Student: The target is the YqaJ viral recombinase domain-containing protein from Rhipicephalus.

Target sequence: MITASVAYSVFTRVNTIRTKAGPHDLRALLRVLMRESRVTNEDMQRGITLEPVAKEAYKNQNTHHKGLQLHDCGLSILRGKPFIGASPDAIITCECCSPRLLEVKCPRSLERFTEYEVVYQGGKMQLKQNSRYFCQTQVQMGVTELPSTEVFVYVSDAENMTLNVTFLQDYFDEVVERATFFFQALRIASHA

Starting binder: MLKVRIVKENLTQEEAKKYMEENGVPVRFSGERYIIYLGKDTKGLFVSQDKKTKRFDVIQIFR

Predicted starting complex, target first:
């Protein structure tokens, strides 16, 4: 299963394989991807611990949306490609606005997150399209078939921000194509 | 503009599974948190779990 949270690593590394001459060891790449997903325990634990707190902070900051609810809807898989899946942190619903996804990020520093992942463009703060978090949101939206995501970046109740991300079909299609290439290459390499 | 409605409330896991299957969106529950949506068309249906009661609502997103 290639999840939204690891899709960026697959996305970038398939591009390297296709664009660079020389030998490629797909099994070594798989070992790196597996180790990468296991080694983020401290940041993963922070995210697990703070996610409920961040969700409450989100709700407390958004009481102007009548009937606001956060729905915990589990894991979705991509139709026809069951090796691709996503588990957004919630589906946001209210009486005044279209349903949208919620993704919570709990970095240690809002300033550093903004410096590395965010650009001011079109009169607003936006995730950089080369951010791994942008890739994650695109996979989440593509799999769930929802057109927008709010990324809630939470350090504390006094230090947080919300970024709005719109689904880009062409971007998502390329992520799926690269993930499919990677999955098929692993199947071929695993044949004895 | 997408809209939402709650089409079923306070279901057991088996009731939610049956409702989703009868509506062409089979689901599999795996462990405590994983709800895996199967089928060719979501029909905008999602299963929402209440973490306190462990009961399920079914929501529908539609045009």
């Amino acid at each position: 299963m290639i999840t939204a949270s690891v899709a960026y690593s697959v996305f970038t590394r398939v591009n390297t394989i296709r664009t660079k001459a020389g030998p490629h060891d797909l099994r070594a790449l798989l070992r790196v991807l597996m180790r990468e997903s296991r080694v983020t325990n401290e940041d993963m634990q922070r995210g697990i611990t703070l996610e409920p707190v961040a969700k409450e902070a989100y709700k407390n900051q958004n009481t102007h949306h009548k009937g606001l609810q956060l729905h915990d809807c589990g894991l979705s898989i991509l139709r026809g490609k069951p090796f691709i899946g996503a588990s957004p942190d919630a589906i946001i619903t209210c009486e005044c606005c279209s349903p949208r996804l919620l993704e919570v990020k709990c970095p240690r520093s809002l300033e550093r997150f903004t410096e590395y992942e965010v650009v001011y463009q079109g009169g607003k703060m936006q995730l950089k399209q080369n951010s791994r978090y942008f890739c994650q949101t695109q996979v989440q939206m593509g799999v769930t078939e929802l057109p927008s995501t709010e990324v809630f970046v939470y350090v504390s109740d006094a230090e947080n921000m919300t970024l709005n991300v719109t689904f880009l079909q062409d971007y998502f299609d390329e992520v799926v194509e690269r993930a499919t290439f990677f999955f098929q290459a692993l199947r071929i390499a695993s044949h004895a | 503009m997408l809209k939402v409605r709650i089409v079923k409330e306070n279901l057991t896991q088996e009731e939610a599974k049956k409702y989703m299957e009868e509506n062409g969106v089979p689901v599999r529950f795996s462990g405590e948190r994983y709800i895996i949506y199967l089928g060719k068309d979501t029909k905008g249906l999602f299963v929402s779990q209440d973490k306190k009661t462990k009961r399920f609502d079914v929501i529908q997103i539609f045009r």

Tutor: All structures and binding outcomes here are computer predictions, with nothing measured in an assay.

Student: Assume the binder gets histidine in place of Arg33, aspartate in place of Ser48 and phenylalanine in place of Lys51. Is binding predicted to drop?

Tutor: Yes, sharply, with no reliable binding pose. Lys51, in a loop, formed a salt bridge with target Asp72. Phenylalanine cannot, and the new Asp48 may repel that same residue. The start remains the running best.

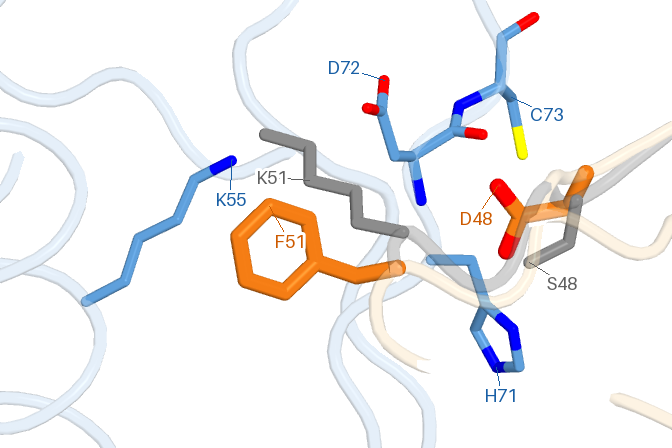
Aspartate at 48 and phenylalanine at 51, overlaid on the earlier pose near target Lys55, His71 and Asp72, with old side chains gray, new ones orange and target residues blue. The close-ups each come from a single predicted structure, whose polar contacts are dashed; a bond that most other predictions lack is treated as absent in the text.

Student: Categorise lysine in place of Leu2 with proline in place of Ile35: affinity-enhancing, reducing or neutral?

Tutor: Strongly affinity-reducing, by prediction, and no convincing complex emerges. Leu2 rested against target Pro99 and Pro147, while Ile35 paired its backbone with target Leu75. Lysine brings charge to a nonpolar contact, and proline lacks the amide hydrogen used in strand pairing.

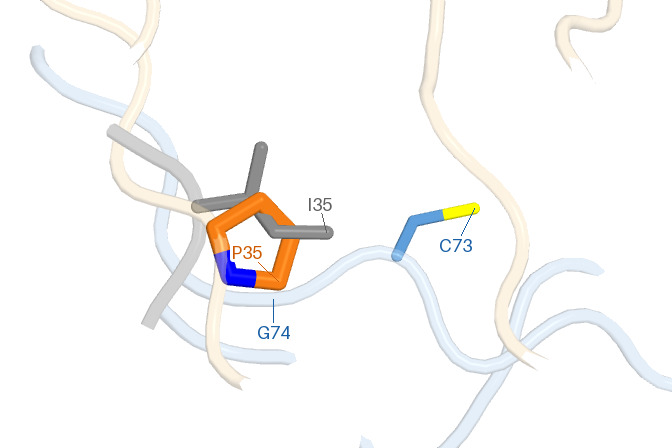
Proline at 35 near target Cys73 and Gly74.

Student: Would you expect aspartate in place of Lys51 and leucine in place of Ile59 to destabilise the complex?

Tutor: Yes, it is likely destabilised. Leu59 still touches target His71, but the salt bridge to target Asp72 goes, as does binder Gln49's backbone bond to it. Charge reversal is the likelier cause.

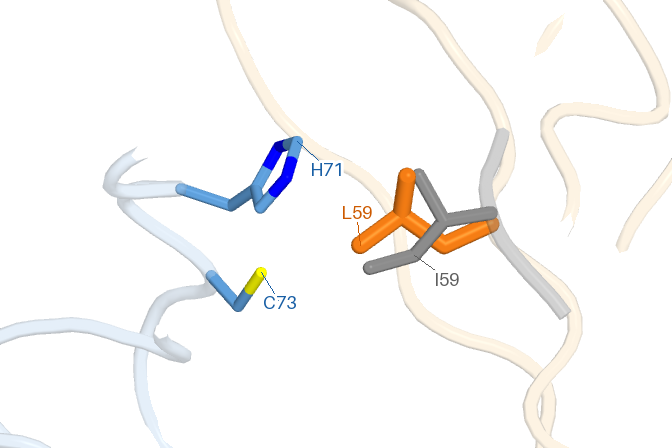
Leucine at 59 near target His71 and Cys73.

Student: Is glutamine in place of Arg33, with methionine in place of Phe46 and proline in place of Ile59, predicted to strengthen or weaken binding?

Tutor: To weaken it greatly, leaving no dependable pose. Phe46's ring lay against target Cys73, Ile91 and Thr144. Flexible methionine may fill that space poorly, and proline may disrupt the strand that meets target His71.

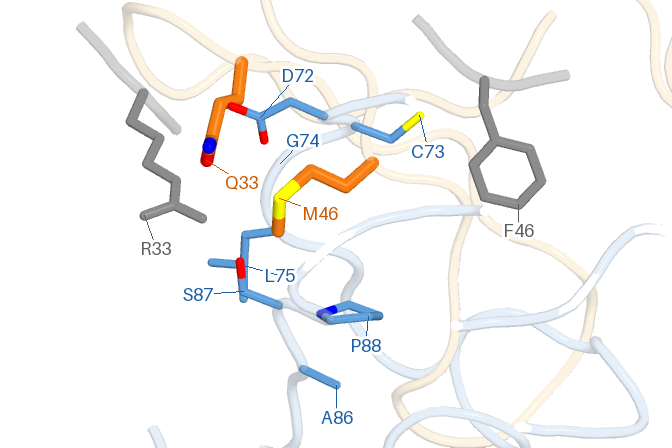
Methionine at 46 and glutamine at 33, overlaid on the earlier pose near target Cys73, Gly74 and Leu75.

Student: With leucine in place of Val4 and arginine in place of Thr42, does the binder hold on differently?

Tutor: Yes, it is predicted to lose hold badly, and its placement becomes uncertain. Val4 sat against target Thr93 and Pro99, where leucine may be too long. Thr42 only grazed target Glu145, but either swap could be responsible.

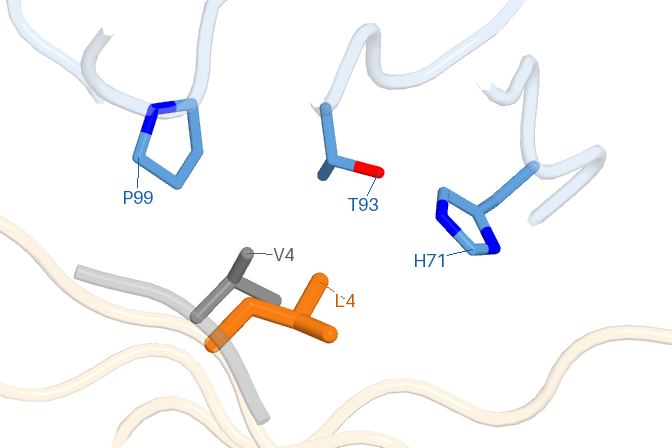
Leucine at 4 near target His71, Thr93 and Pro99.

Student: Assume valine in place of Lys40 and glycine in place of Ser48. Is binding predicted to drop?

Tutor: Yes, steeply, with no trustworthy pose. Lys40's backbone bonded to target Arg79, and Ser48 brushed target His71, Asp72 and Cys73. Valine might reshape the loop and glycine loosen the strand, though the contacts alone don't explain it.

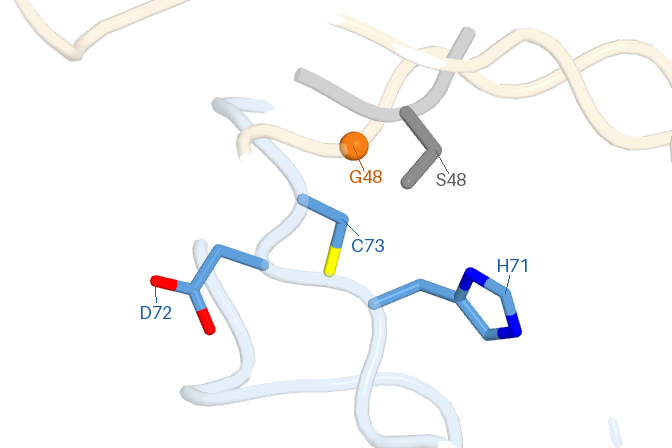
Glycine at 48 near target His71, Asp72 and Cys73.

Student: How would you categorise phenylalanine in place of Leu38 with tyrosine in place of Ile61?

Tutor: Affinity-reducing, the predictions say. Phe38 gains packing against target Ser76 and Thr144 and backbone bonds to target Ile77 and Arg79. However, Tyr61 keeps only Leu146 of the target's Ile91, Pro99 and Leu146 patch, and binder Tyr37 and Phe46 lose contacts. The added bulk may unseat the existing fit.

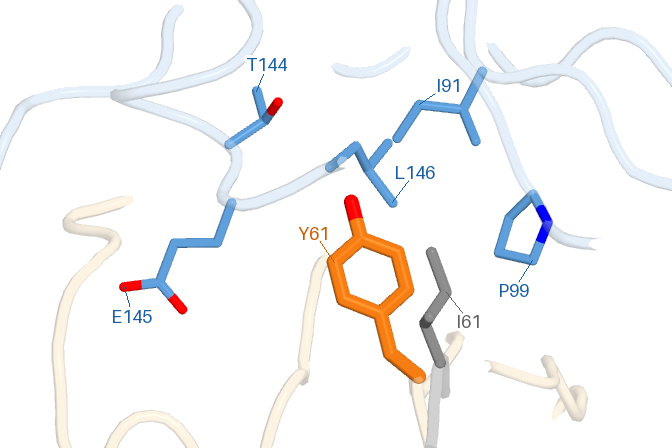
Tyrosine at 61 near target Ile91, Pro99 and Leu146.

Student: Would you expect glutamine in place of Leu2, methionine in place of Val4 and arginine in place of Asp41 to destabilise the complex?

Tutor: Yes, severely: no credible complex is predicted. Both side chains lying on target Pro99 change, and Asp41's salt bridge with target Arg79 gives way to a potential repulsion. Their separate effects are unknown.

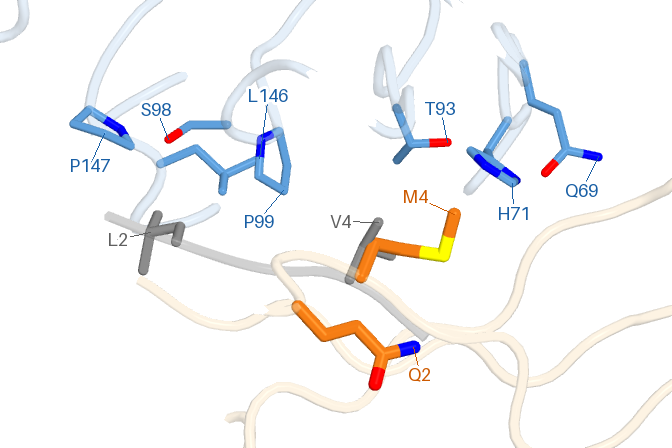
Glutamine at 2 and methionine at 4, overlaid on the earlier pose near target Thr93, Pro99 and Pro147.

Student: Do serine in place of Met1, tryptophan in place of Tyr37 and threonine in place of Phe46 strengthen or weaken predicted binding?

Tutor: They weaken it, and the binder shifts. Ser1 hardly reaches target Ser98, and Thr46 only skims target Ile91. Trp37 meets target Ile77 but drops tyrosine's hydrogen bond to the target Cys73 backbone. Backbone pairing with target Leu75 and Asp72 also goes, and new contacts at target Gly74 and Arg79 apparently don't compensate.

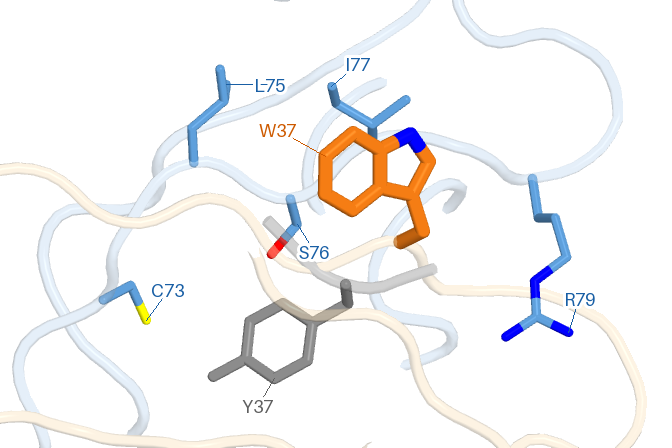
Tryptophan at 37 near target Cys73, Leu75 and Ile77.

Student: With glutamine in place of Met1 and glutamate in place of Leu38, does the binder hold on differently?

Tutor: Yes, it is predicted to hold on better, and this becomes the running best. Met1 leaned on target Cys97 and Ser98, whereas Gln1 hydrogen-bonds to that serine, perhaps a better match for a polar neighbour. Glu38 makes no lasting contact, but Leu38 made little. Binder Tyr37 also gains packing against target Cys73. Neither swap can be credited alone.

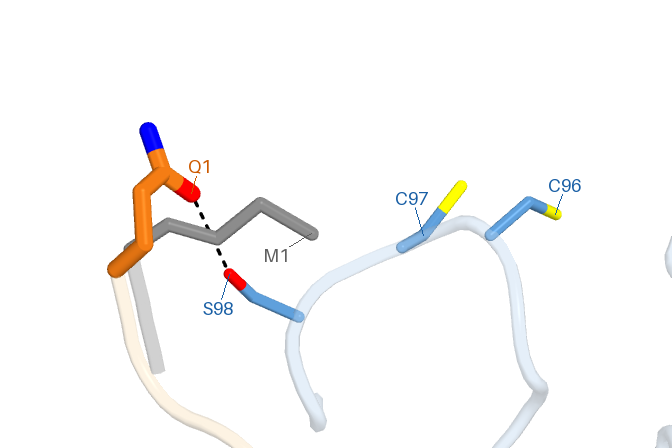
Glutamine at 1 near target Cys96, Cys97 and Ser98.

Student: Assume we add valine in place of Ile6, histidine in place of Lys40 and phenylalanine in place of Val47. Is binding predicted to drop?

Tutor: No, it's predicted to rise, so these carry forward in the running best. Val6 loses a faint touch on target Gln69, His40 gives up the backbone bond to target Arg79, and Phe47 merely brushes target His71 through Cys73. The benefit may be indirect, since binder Tyr37 gains a backbone bond with target Ile77, extending the strand pairing.

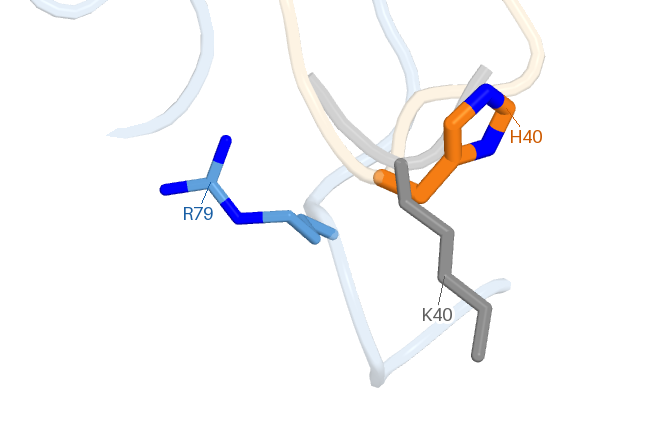
Histidine at 40 near target Arg79.

Student: Categorise tyrosine in place of Phe47, glutamate in place of Lys51 and glutamate in place of Ile59.

Tutor: Strongly affinity-reducing in the prediction, with no well-defined pose. Glu51 might suit nearby target Lys55, but it forfeits the salt bridge to target Asp72, as aspartate and phenylalanine did. Glu59 also replaces nonpolar packing against target His71 with a charge.

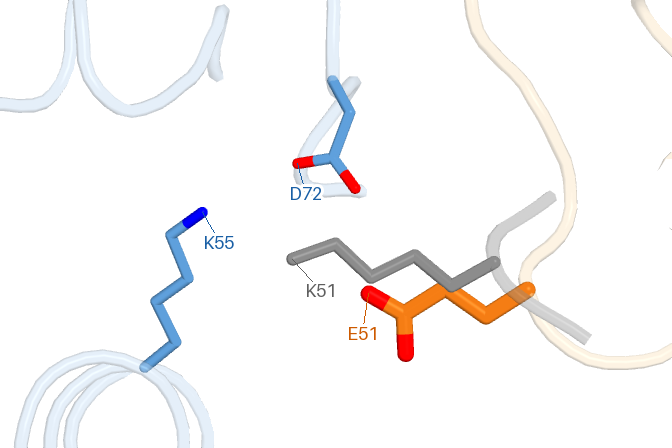
Glutamate at 51, overlaid on the earlier pose near target Lys55 and Asp72.

Student: Would you expect phenylalanine in place of Leu2, alanine in place of Tyr37 and leucine in place of Ile59 to destabilise the complex?

Tutor: Yes, it is likely much less stable. Phe2 and Leu59 preserve their predecessors' contacts, so suspicion falls on Ala37. It loses tyrosine's packing and hydrogen bonds along target Cys73 to Ile77, and binder Ile36 and Ile61 lose packing too.

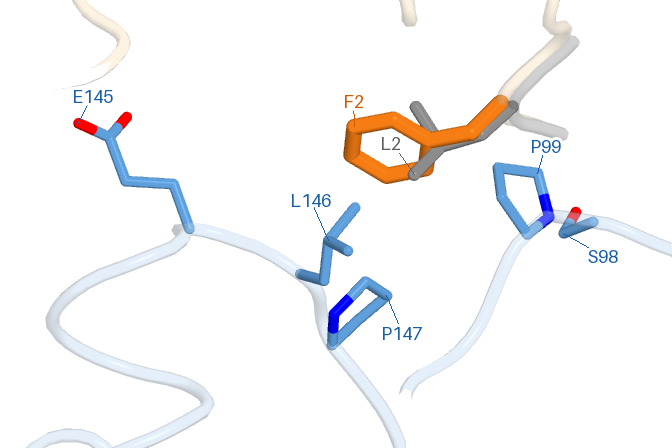
Phenylalanine at 2 near target Ser98, Pro99 and Pro147.

Student: Do valine in place of Ile36, asparagine in place of His40 and leucine in place of Thr42 strengthen or weaken binding?

Tutor: Neither; predicted binding stays about the same, and the running best stands. Val36, branched and nonpolar like isoleucine, still covers target Leu75 and Ile77. Asn40 and Leu42 only graze target Arg79.

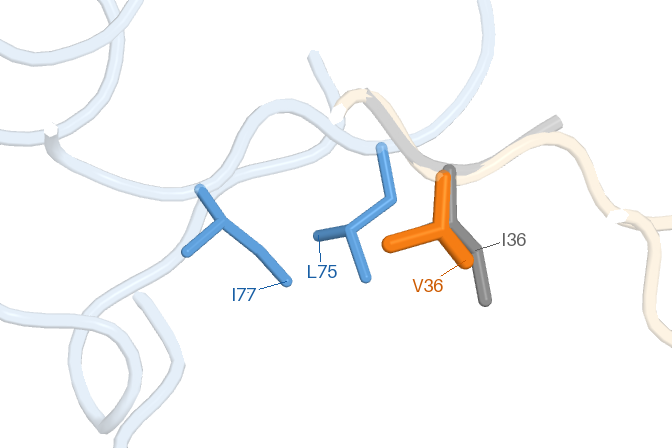
Valine at 36 near target Leu75 and Ile77.

Student: With leucine in place of Gln1 and valine in place of Ile59, does the binder hold on differently?

Tutor: Yes, its predicted hold is far weaker. Gln1 only lightly touches target Ser98 in the running best; Leu1 gains a backbone bond there, but binder Leu2 loses its own. Shorter Val59 scarcely reaches target His71. Despite new packing by binder Phe46 and Lys51, the bonds from Ile35 to target Leu75 and Tyr37 to target Cys73 vanish, suggesting a disturbed fit.

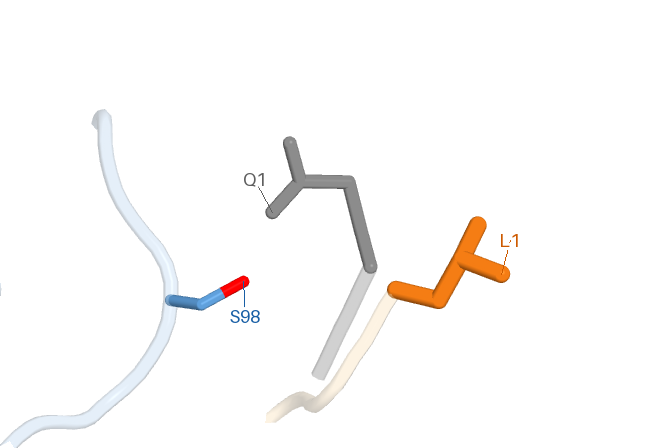
Leucine at 1 near target Ser98.

Student: Which design is best overall?

Tutor: The one carrying Gln1, Val6, Glu38, His40 and Phe47, predicted to bind far better than the start: QLKVRVVKENLTQEEAKKYMEENGVPVRFSGERYIIYEGHDTKGLFFSQDKKTKRFDVIQIFR

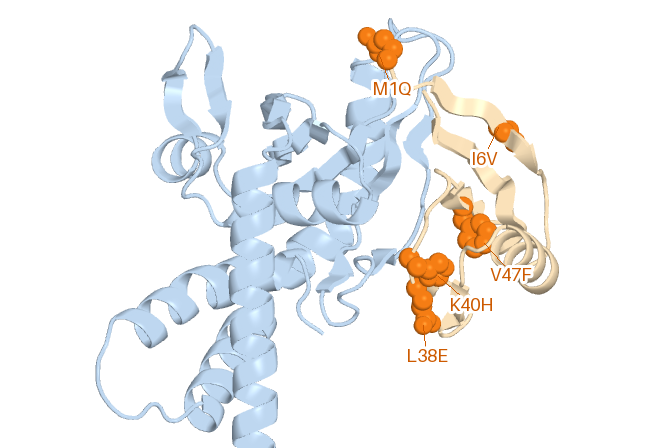
The final complex, with the target pale blue, the binder pale orange and side chains that differ from the start as orange spheres.

Student: What does this target want from a binder?

Tutor: The predictions favor backbone pairing from binder positions 35 and 37 to target Leu75 and Ile77, and from 49 to target Asp72. They favor tyrosine at 37, phenylalanine at 46 and well-fitted nonpolar side chains: Leu2, Val4 and Ile61 around target Pro99, isoleucine or valine at 36, and Ile59 against target His71. Binder Ser48 also hydrogen-bonds to that histidine in the final design. Charges should complement the target's, with Lys51 facing its Asp72 and Asp41 facing its Arg79.

The predicted gains come from swaps at the interface's margins. Although no swap is tested alone, the predictions argue against proline in contacting strands, reversed salt-bridge charges, small side chains at 37 or 46, and extra bulk at 4 or 61.